A binder at this site on a bacterial plasmid stabilization system protein faces a mixed surface. Nonpolar side chains that are best shielded from water lie among charged and polar groups that need partners if they are buried.

Target sequence: MKWEIIYHKDVDDDLKSVGPSAAKRIIHTINKKLTCEPEKFGVPLSHNLKDFQKLRIGDFRLVYQVFQKKVIVFVLAVGPRRDKEIYRSASDRL

Starting nanobody: QVQLVESGGGLVQPGRSLRLSCAASGYTISKSSSAWYRQAPGKQRELVASIYAVGVTEYADSVKGRFTISRDNGKNTVYLQMNSLKPEDTAVYYCNVGSGEYWGQGTQVTVSS

The two are predicted to dock like this:
Amino acid sequence: MKWEIIYHKDVDDDLKSVGPSAAKRIIHTINKKLTCEPEKFGVPLSHNLKDFQKLRIGDFRLVYQVFQKKVIVFVLAVGPRRDKEIYRSASDRL
Amino acid sequence: QVQLVESGGGLVQPGRSLRLSCAASGYTISKSSSAWYRQAPGKQRELVASIYAVGVTEYADSVKGRFTISRDNGKNTVYLQMNSLKPEDTAVYYCNVGSGEYWGQGTQVTVSS
């Protein structure tokens, strides 16, 4: 089963901020892991992000939601793994 | 108002090439991700190629090595160069810009003997 990846409009700016080399690795990982088994790799989040999961990609973190019935993965935010502002940014995008 | 105009589709023989164009007005394509999708009759629309605002490209496995997505910021246009076309590539091709927000009307590509 192949899952469609849909990005929040602000993720392009997230990817610009991490730089092209890191962005390429992040995008590659999304297309390799999340198109096949999107819930296998993530860790569930809580509170206002309770329907989302997080995934570590090197020094970065991805926040995404899986829509099982629609076979869609919605990528909400990307940011440095050690920077908790990613969760504030993700929450602001809801 | 945003307008997307796709062109370059048509009927071609297997093994030939086509170049699709998607000219945008009312939106600067370099600010966001652009993509080409295709849909064959009776099938789900599938992503063919993406070019991210950061410049990274990604391709569906079925077209990797044969298709190339690019953009010309001066002409505000997204391209899909389609080489070594196969009958399986027959579909309506849709331009998508603005990180998923804007869709073109579609252009038919038919690959047939």

Every structure and binding effect here is a computational prediction, and nothing has been measured. Numbering is sequential along each chain, not by an antibody scheme. Each round edits the reference, the best design so far.

Round 1 is G98N+G100L, at CDR3 glycines with no steady hold on the target. What is your call: keep, cut, or indifferent?

Keep; predicted binding improves, and this becomes the reference. Leu100 rests against target Glu4 and Ile6, Asn98 grazes target Asp12, and binder Ser99 gains a hydrogen bond to the backbone of target Tyr7. The added strand contact may outweigh the loss of hydrogen bonds from binder Ser33 and Ala53 to Asp12.

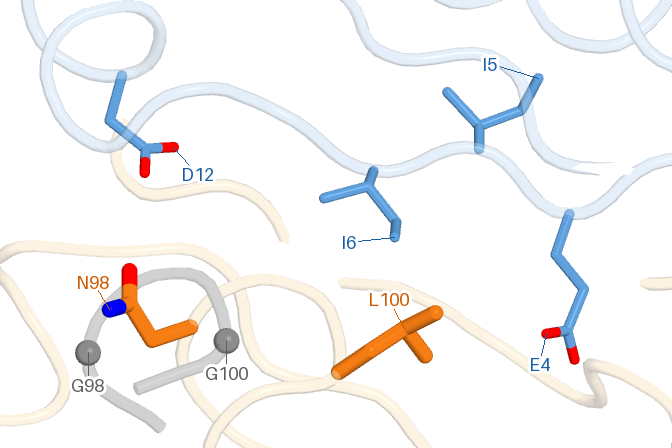
G98N+G100L is shown near target Glu4, Ile6 and Asp12, with old side chains gray, new ones orange and target residues blue. Only one of the repeated predictions is pictured each time, with dashes for its possible hydrogen bonds; some don't hold up in repeat predictions, and the text doesn't count them.

Round 2 is Y52F+E58D, in CDR2. Tyr52 hydrogen-bonds to target Tyr7, and both old residues touch target Ile27. The claim is that this variant beats the reference. Agree or disagree?

Agree; it is predicted to bind better, and both edits carry forward. Phe52 covers target Tyr7, Leu15 and Ile27, Asp58 hydrogen-bonds to target Asn31, and the lost bonds to target Asp12 return. A ring without a hydroxyl may suit this largely nonpolar patch, though neither edit is isolated.

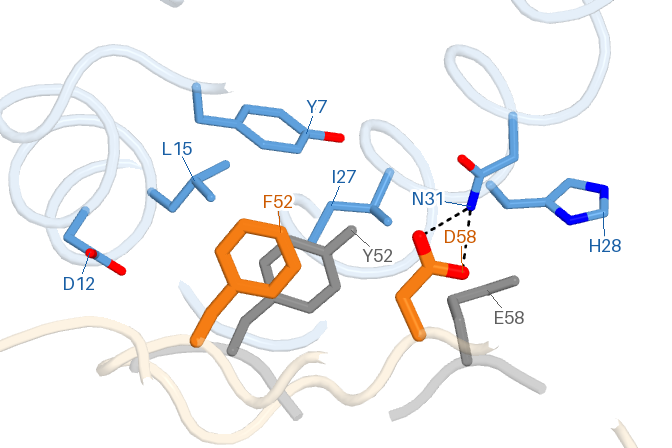
Y52F+E58D is shown with target Tyr7, Leu15, Ile27 and Asn31.

In round 3, D58W+L100Y replaces the binder's partners for target Asn31 and Ile6. How should it rank against the reference?

Far below, by prediction. Trp58 lies against target Ile27 and Asn31 without the hydrogen bond, while Tyr100 still meets Ile6. One or both rings may be too bulky.

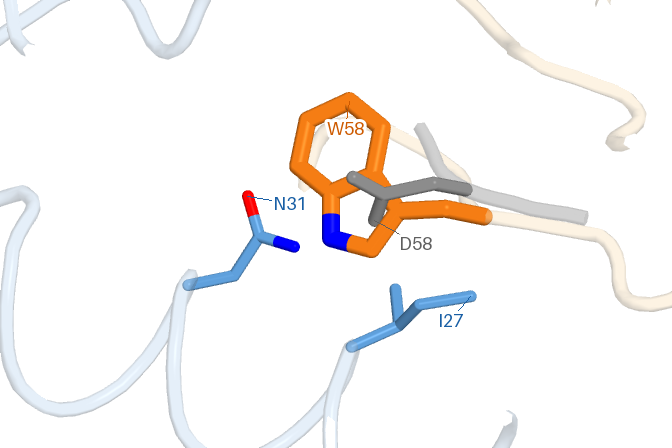
D58W is shown with target Ile27 and Asn31.

Round 4 is S33Q+V56M. Ser33 in CDR1 hydrogen-bonds to target Asp12, and Val56 in CDR2 sits against target Ala23, Lys24 and Ile27. Is the variant a stronger binder or a weaker one?

A much weaker one in the model. Both new residues keep those partners, and Gln33 adds a bond to the backbone of target His8, but binder Val54 leaves target Pro20. The contacts do not explain so large a drop.

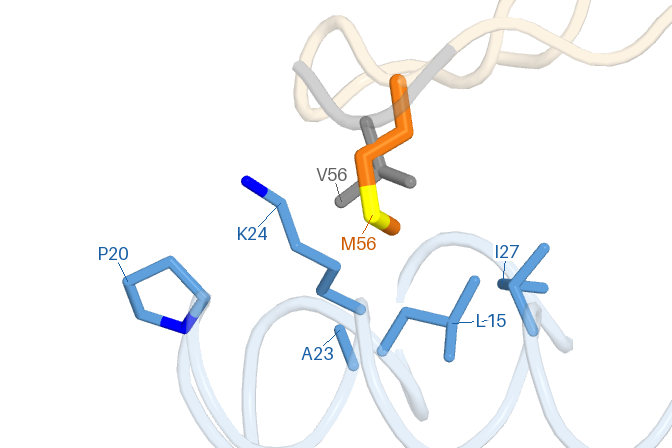
V56M is shown with target Ala23, Lys24 and Ile27.

Round 5 is K31I+F52L. Lys31 in CDR1 only brushes target Lys16, whereas Phe52 covers target Tyr7, Leu15 and Ile27. Should we expect an improvement?

No, expect a steep decline. No reliable bound arrangement emerges. Leucine may be a poor substitute for a flat ring, although the Lys31 edit could contribute.

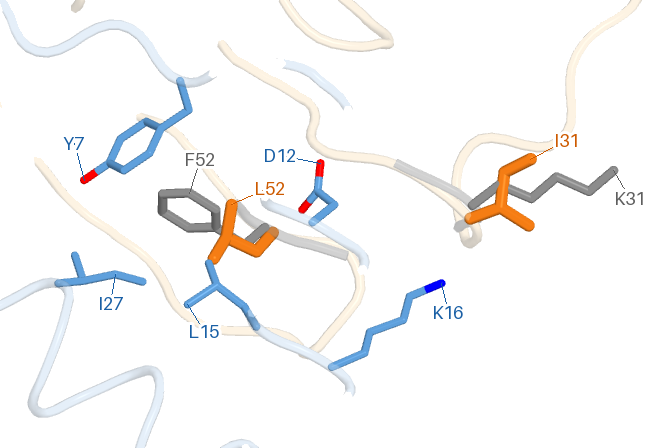
K31I+F52L is laid onto the earlier pose beside target Tyr7, Leu15, Lys16 and Ile27.

Round 6, F52I+D58N, changes the same ring and the aspartate bonded to target Asn31. Keep, cut, or indifferent?

Cut; predicted binding worsens sharply. The binder's placement is too uncertain to read contacts. This again suggests that nonpolar character alone is not enough at position 52.

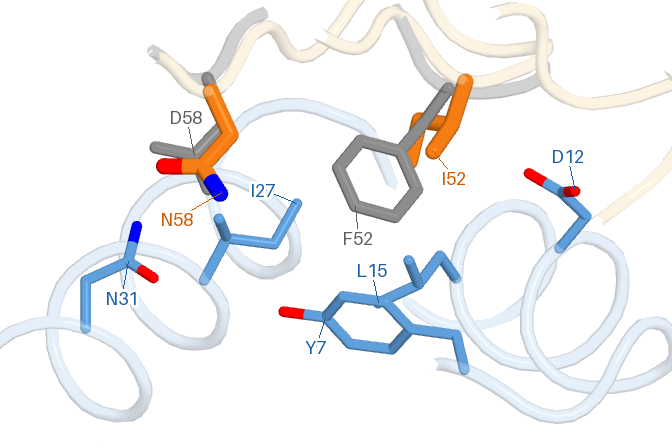
F52I+D58N is laid onto the earlier pose beside target Tyr7, Leu15, Ile27 and Asn31.

Round 7 is V54Y+L100Y. Val54 in CDR2 touches target Pro20, and Leu100 touches target Ile6. Would you agree that the variant binds better than the reference?

Disagree; it is predicted to bind far worse. Tyr54 spreads over target Lys16, Gly19, Pro20 and Ala23 and bonds to the Lys16 backbone, while Tyr100 stays on Ile6. However, binder Ser33 loses its bonds to target Asp12, so the added bulk may shift the loops.

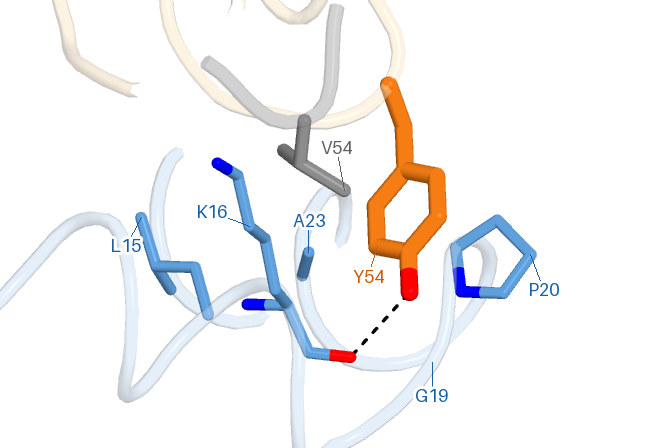
V54Y is shown with target Lys16, Gly19, Pro20 and Ala23.

Round 8, F52Y+L100N, alters the ring on the target's Tyr7 patch and the leucine on its Ile6. Where should it rank?

Far below the reference in predicted binding, with no trustworthy docking. Earlier designs dock with Tyr52, so suspicion falls more on placing polar Asn100 beside nonpolar Ile6.

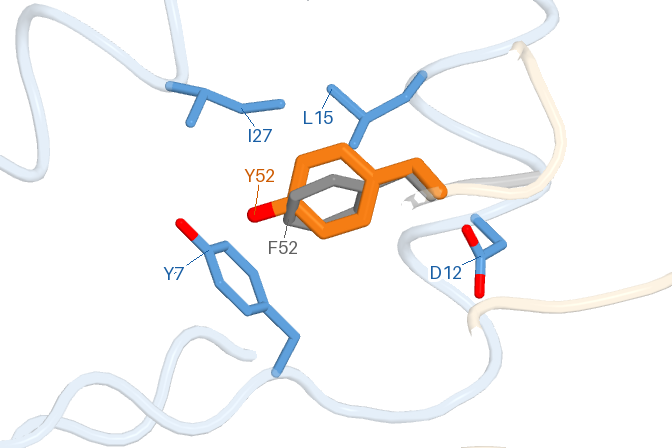
F52Y is laid onto the earlier pose beside target Tyr7, Leu15 and Ile27.

Round 9 is A53Q+D58S. Ala53 in CDR2 has a backbone hydrogen bond with target Asp12, and Asp58 bonds to target Asn31. Stronger or weaker?

Neither; computed binding is about equivalent, and the reference stays. Gln53 keeps the backbone bond, which needs no particular side chain. Ser58 only skims target Ile27 and Asn31, suggesting that the Asn31 bond is dispensable.

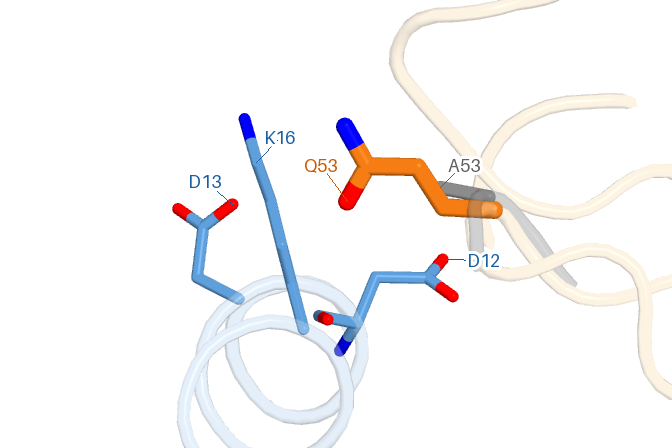
A53Q is shown with target Asp12, Asp13 and Lys16.

Round 10, F52H+L100S, replaces the residues covering the target's Tyr7 patch and Ile6. Should the binder improve?

No, expect a large decline, with no dependable model of the complex. Both replacements are smaller and more polar, and probably shield these nonpolar surfaces poorly.

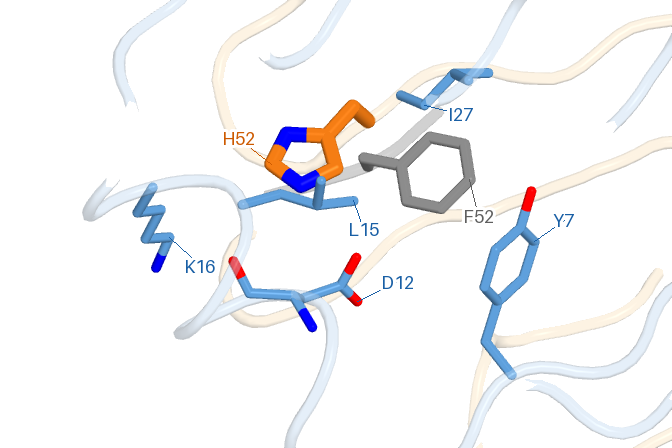
F52H is shown with target Tyr7, Leu15 and Ile27.

Round 11, S33N+F52N, changes the serine bonded to target Asp12 and the ring against target Tyr7, Leu15 and Ile27. Your call: keep, cut, or indifferent?

Cut; modelled binding is much worse, and the binder finds no convincing position. A small amide is unlikely to replace the ring's packing, though Asn33 may share the blame.

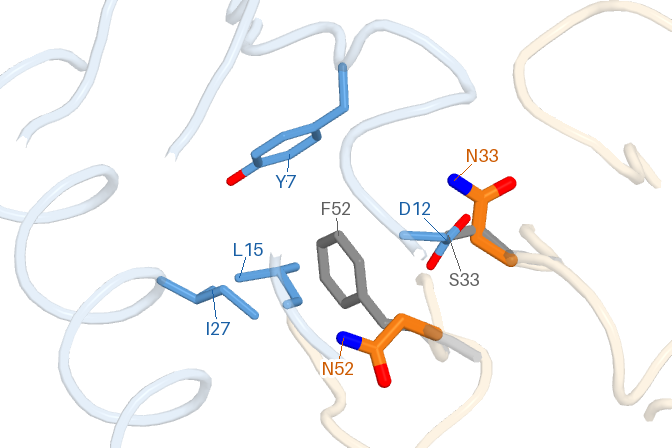
S33N+F52N is laid onto the earlier pose beside target Tyr7, Asp12, Leu15 and Ile27.

Round 12 is K31P+V56T. Lys31 grazes target Lys16, and Val56 meets target Ala23, Lys24 and Ile27. Suppose someone calls this a better binder. Agree or disagree?

Disagree; predicted binding is far worse, and its geometry is unresolved. Proline may distort CDR1, or threonine may bury a hydroxyl where valine has a methyl.

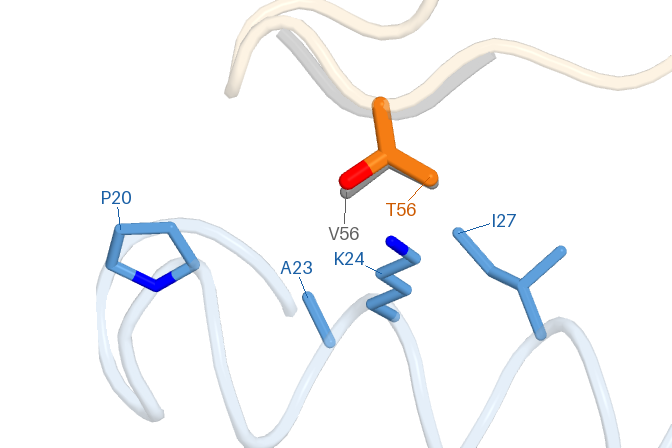
V56T is shown with target Pro20, Ala23, Lys24 and Ile27.

In round 13, S33V+D58L replaces side chains that hydrogen-bond to target Asp12 and Asn31. How should it rank?

About level with the reference in the prediction, so neither edit is kept. Val33 hardly reaches Asp12, and binder Asp61 loses a salt bridge to target Lys2. Leu58 lies along target Ile27, His28 and Asn31, so new packing may offset the lost polar contacts.

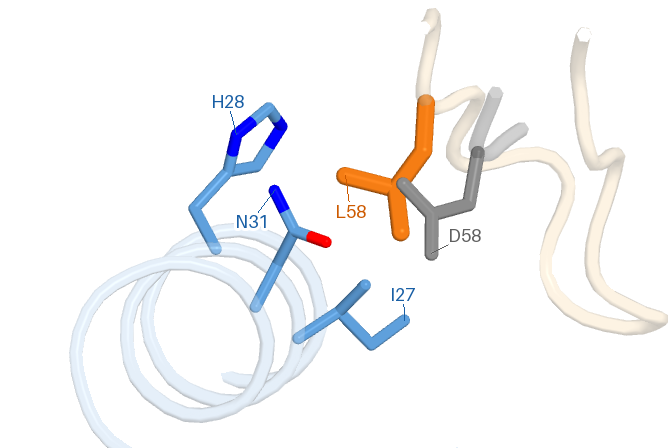
D58L is shown with target Ile27, His28 and Asn31.

Round 14 is S32G+D58H. Ser32 in CDR1 brushes target Asp12, and Asp58 bonds to target Asn31. Which describes the variant better, stronger or weaker?

Stronger, as computed, and it becomes the reference. His58 both hydrogen-bonds to Asn31 and leans against it, while Gly32 remains marginal. Combining a bond with packing may help, as may glycine's backbone freedom.

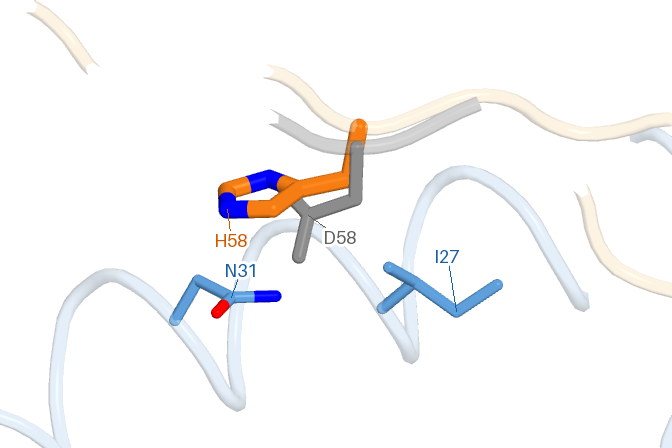
D58H is shown with target Ile27 and Asn31.

Round 15, A53V+V56I, enlarges the alanine on target Asp12 and the valine on target Ala23, Lys24 and Ile27. Should we expect a gain?

No, expect a decline. Those contacts persist and Val53 reaches target Lys16, but binder Val54 loses target Pro20. The extra bulk may unsettle CDR2, though round 9 loses that same contact without an evident penalty.

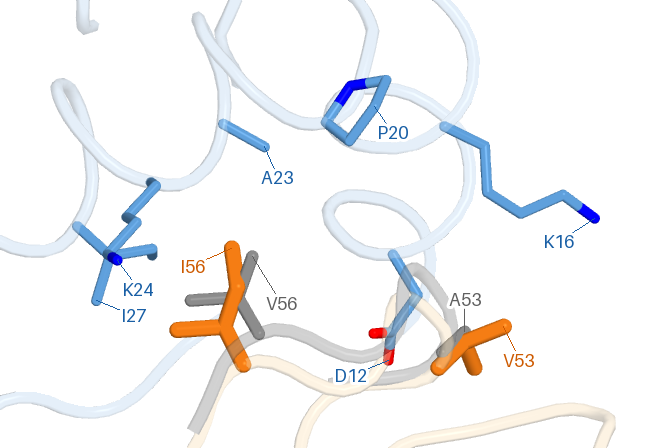
A53V+V56I is shown with target Asp12, Lys16, Ala23, Lys24 and Ile27.

Round 16 is V54I+S99R. Val54 now touches target Leu15, Lys16 and Pro20, while Ser99 bonds to the target's Tyr7 backbone and touches its Lys9. Keep, cut, or indifferent?

Cut; predicted binding falls steeply. Ile54 trades Leu15 for target Gly19, and binder His58 loses its hydrogen bond. Arg99 gives up the backbone bond and scarcely meets Lys9, whose like charge may repel it.

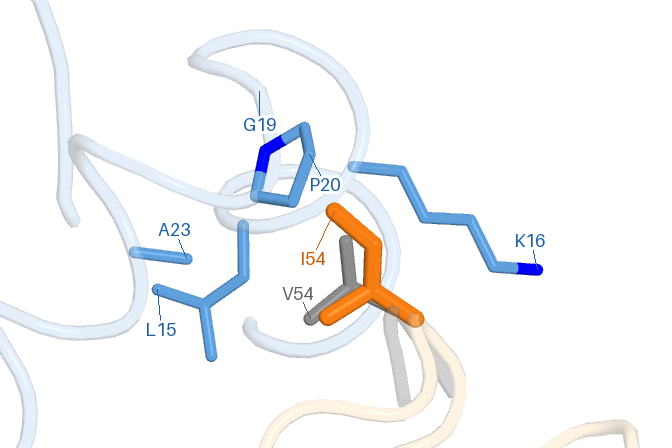
V54I is shown with target Leu15, Lys16, Gly19 and Pro20.

Round 17, G32L+N98R, changes residues that only graze target Asp12 and Lys9, respectively. Where does it rank against the reference?

Far below, by prediction. Leu32 makes little contact. Arg98 bonds to the backbone of target Ile5 and rests on target Tyr7, but binder Ser99 loses its bond to Tyr7. Arginine may pull CDR3 out of place, or CDR1 may miss its glycine.

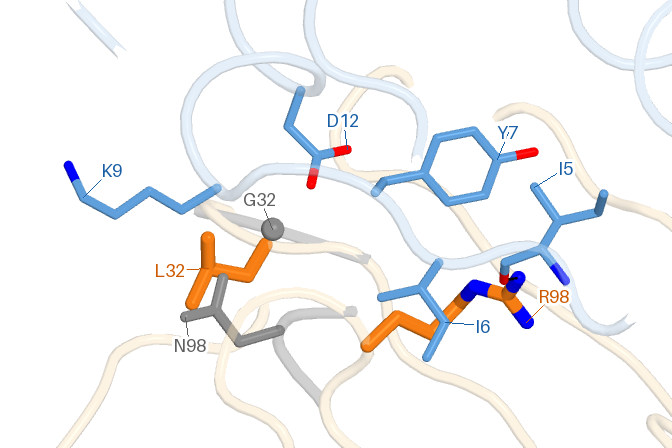
G32L+N98R is shown near target Ile5, Tyr7, Lys9 and Asp12, with the old binder laid onto the new pose.

The best design overall comes from round 14 and carries S32G+Y52F+E58H+G98N+G100L. It is predicted to bind far better than the start, with a confidently modelled interface.

Final sequence: QVQLVESGGGLVQPGRSLRLSCAASGYTISKGSSAWYRQAPGKQRELVASIFAVGVTHYADSVKGRFTISRDNGKNTVYLQMNSLKPEDTAVYYCNVNSLEYWGQGTQVTVSS

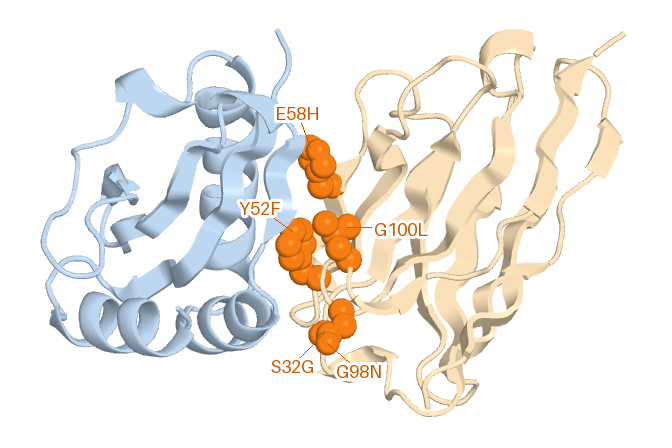
The final complex is shown with the target pale blue, the binder pale orange and side chains that differ from the start as orange spheres.

For this target, the predictions favor a binder with phenylalanine at 52 against target Tyr7, Leu15 and Ile27, compact valines at 54 and 56 along the helices, and leucine at 100 on target Ile6. Around that nonpolar core, they favor small hydrogen-bonding residues: Ser33 and Ala53 for target Asp12, and Ser99 for the target's Tyr7 backbone. Binder position 58 is more tolerant, with histidine against target Asn31 in the best design.

Because the edits come in pairs, these preferences are inferences. The predictions argue against aliphatic or polar replacements for Phe52, larger side chains at 54 or 56, polar or aromatic ones at 100, and arginine at 98 or 99, even when an edit adds contacts.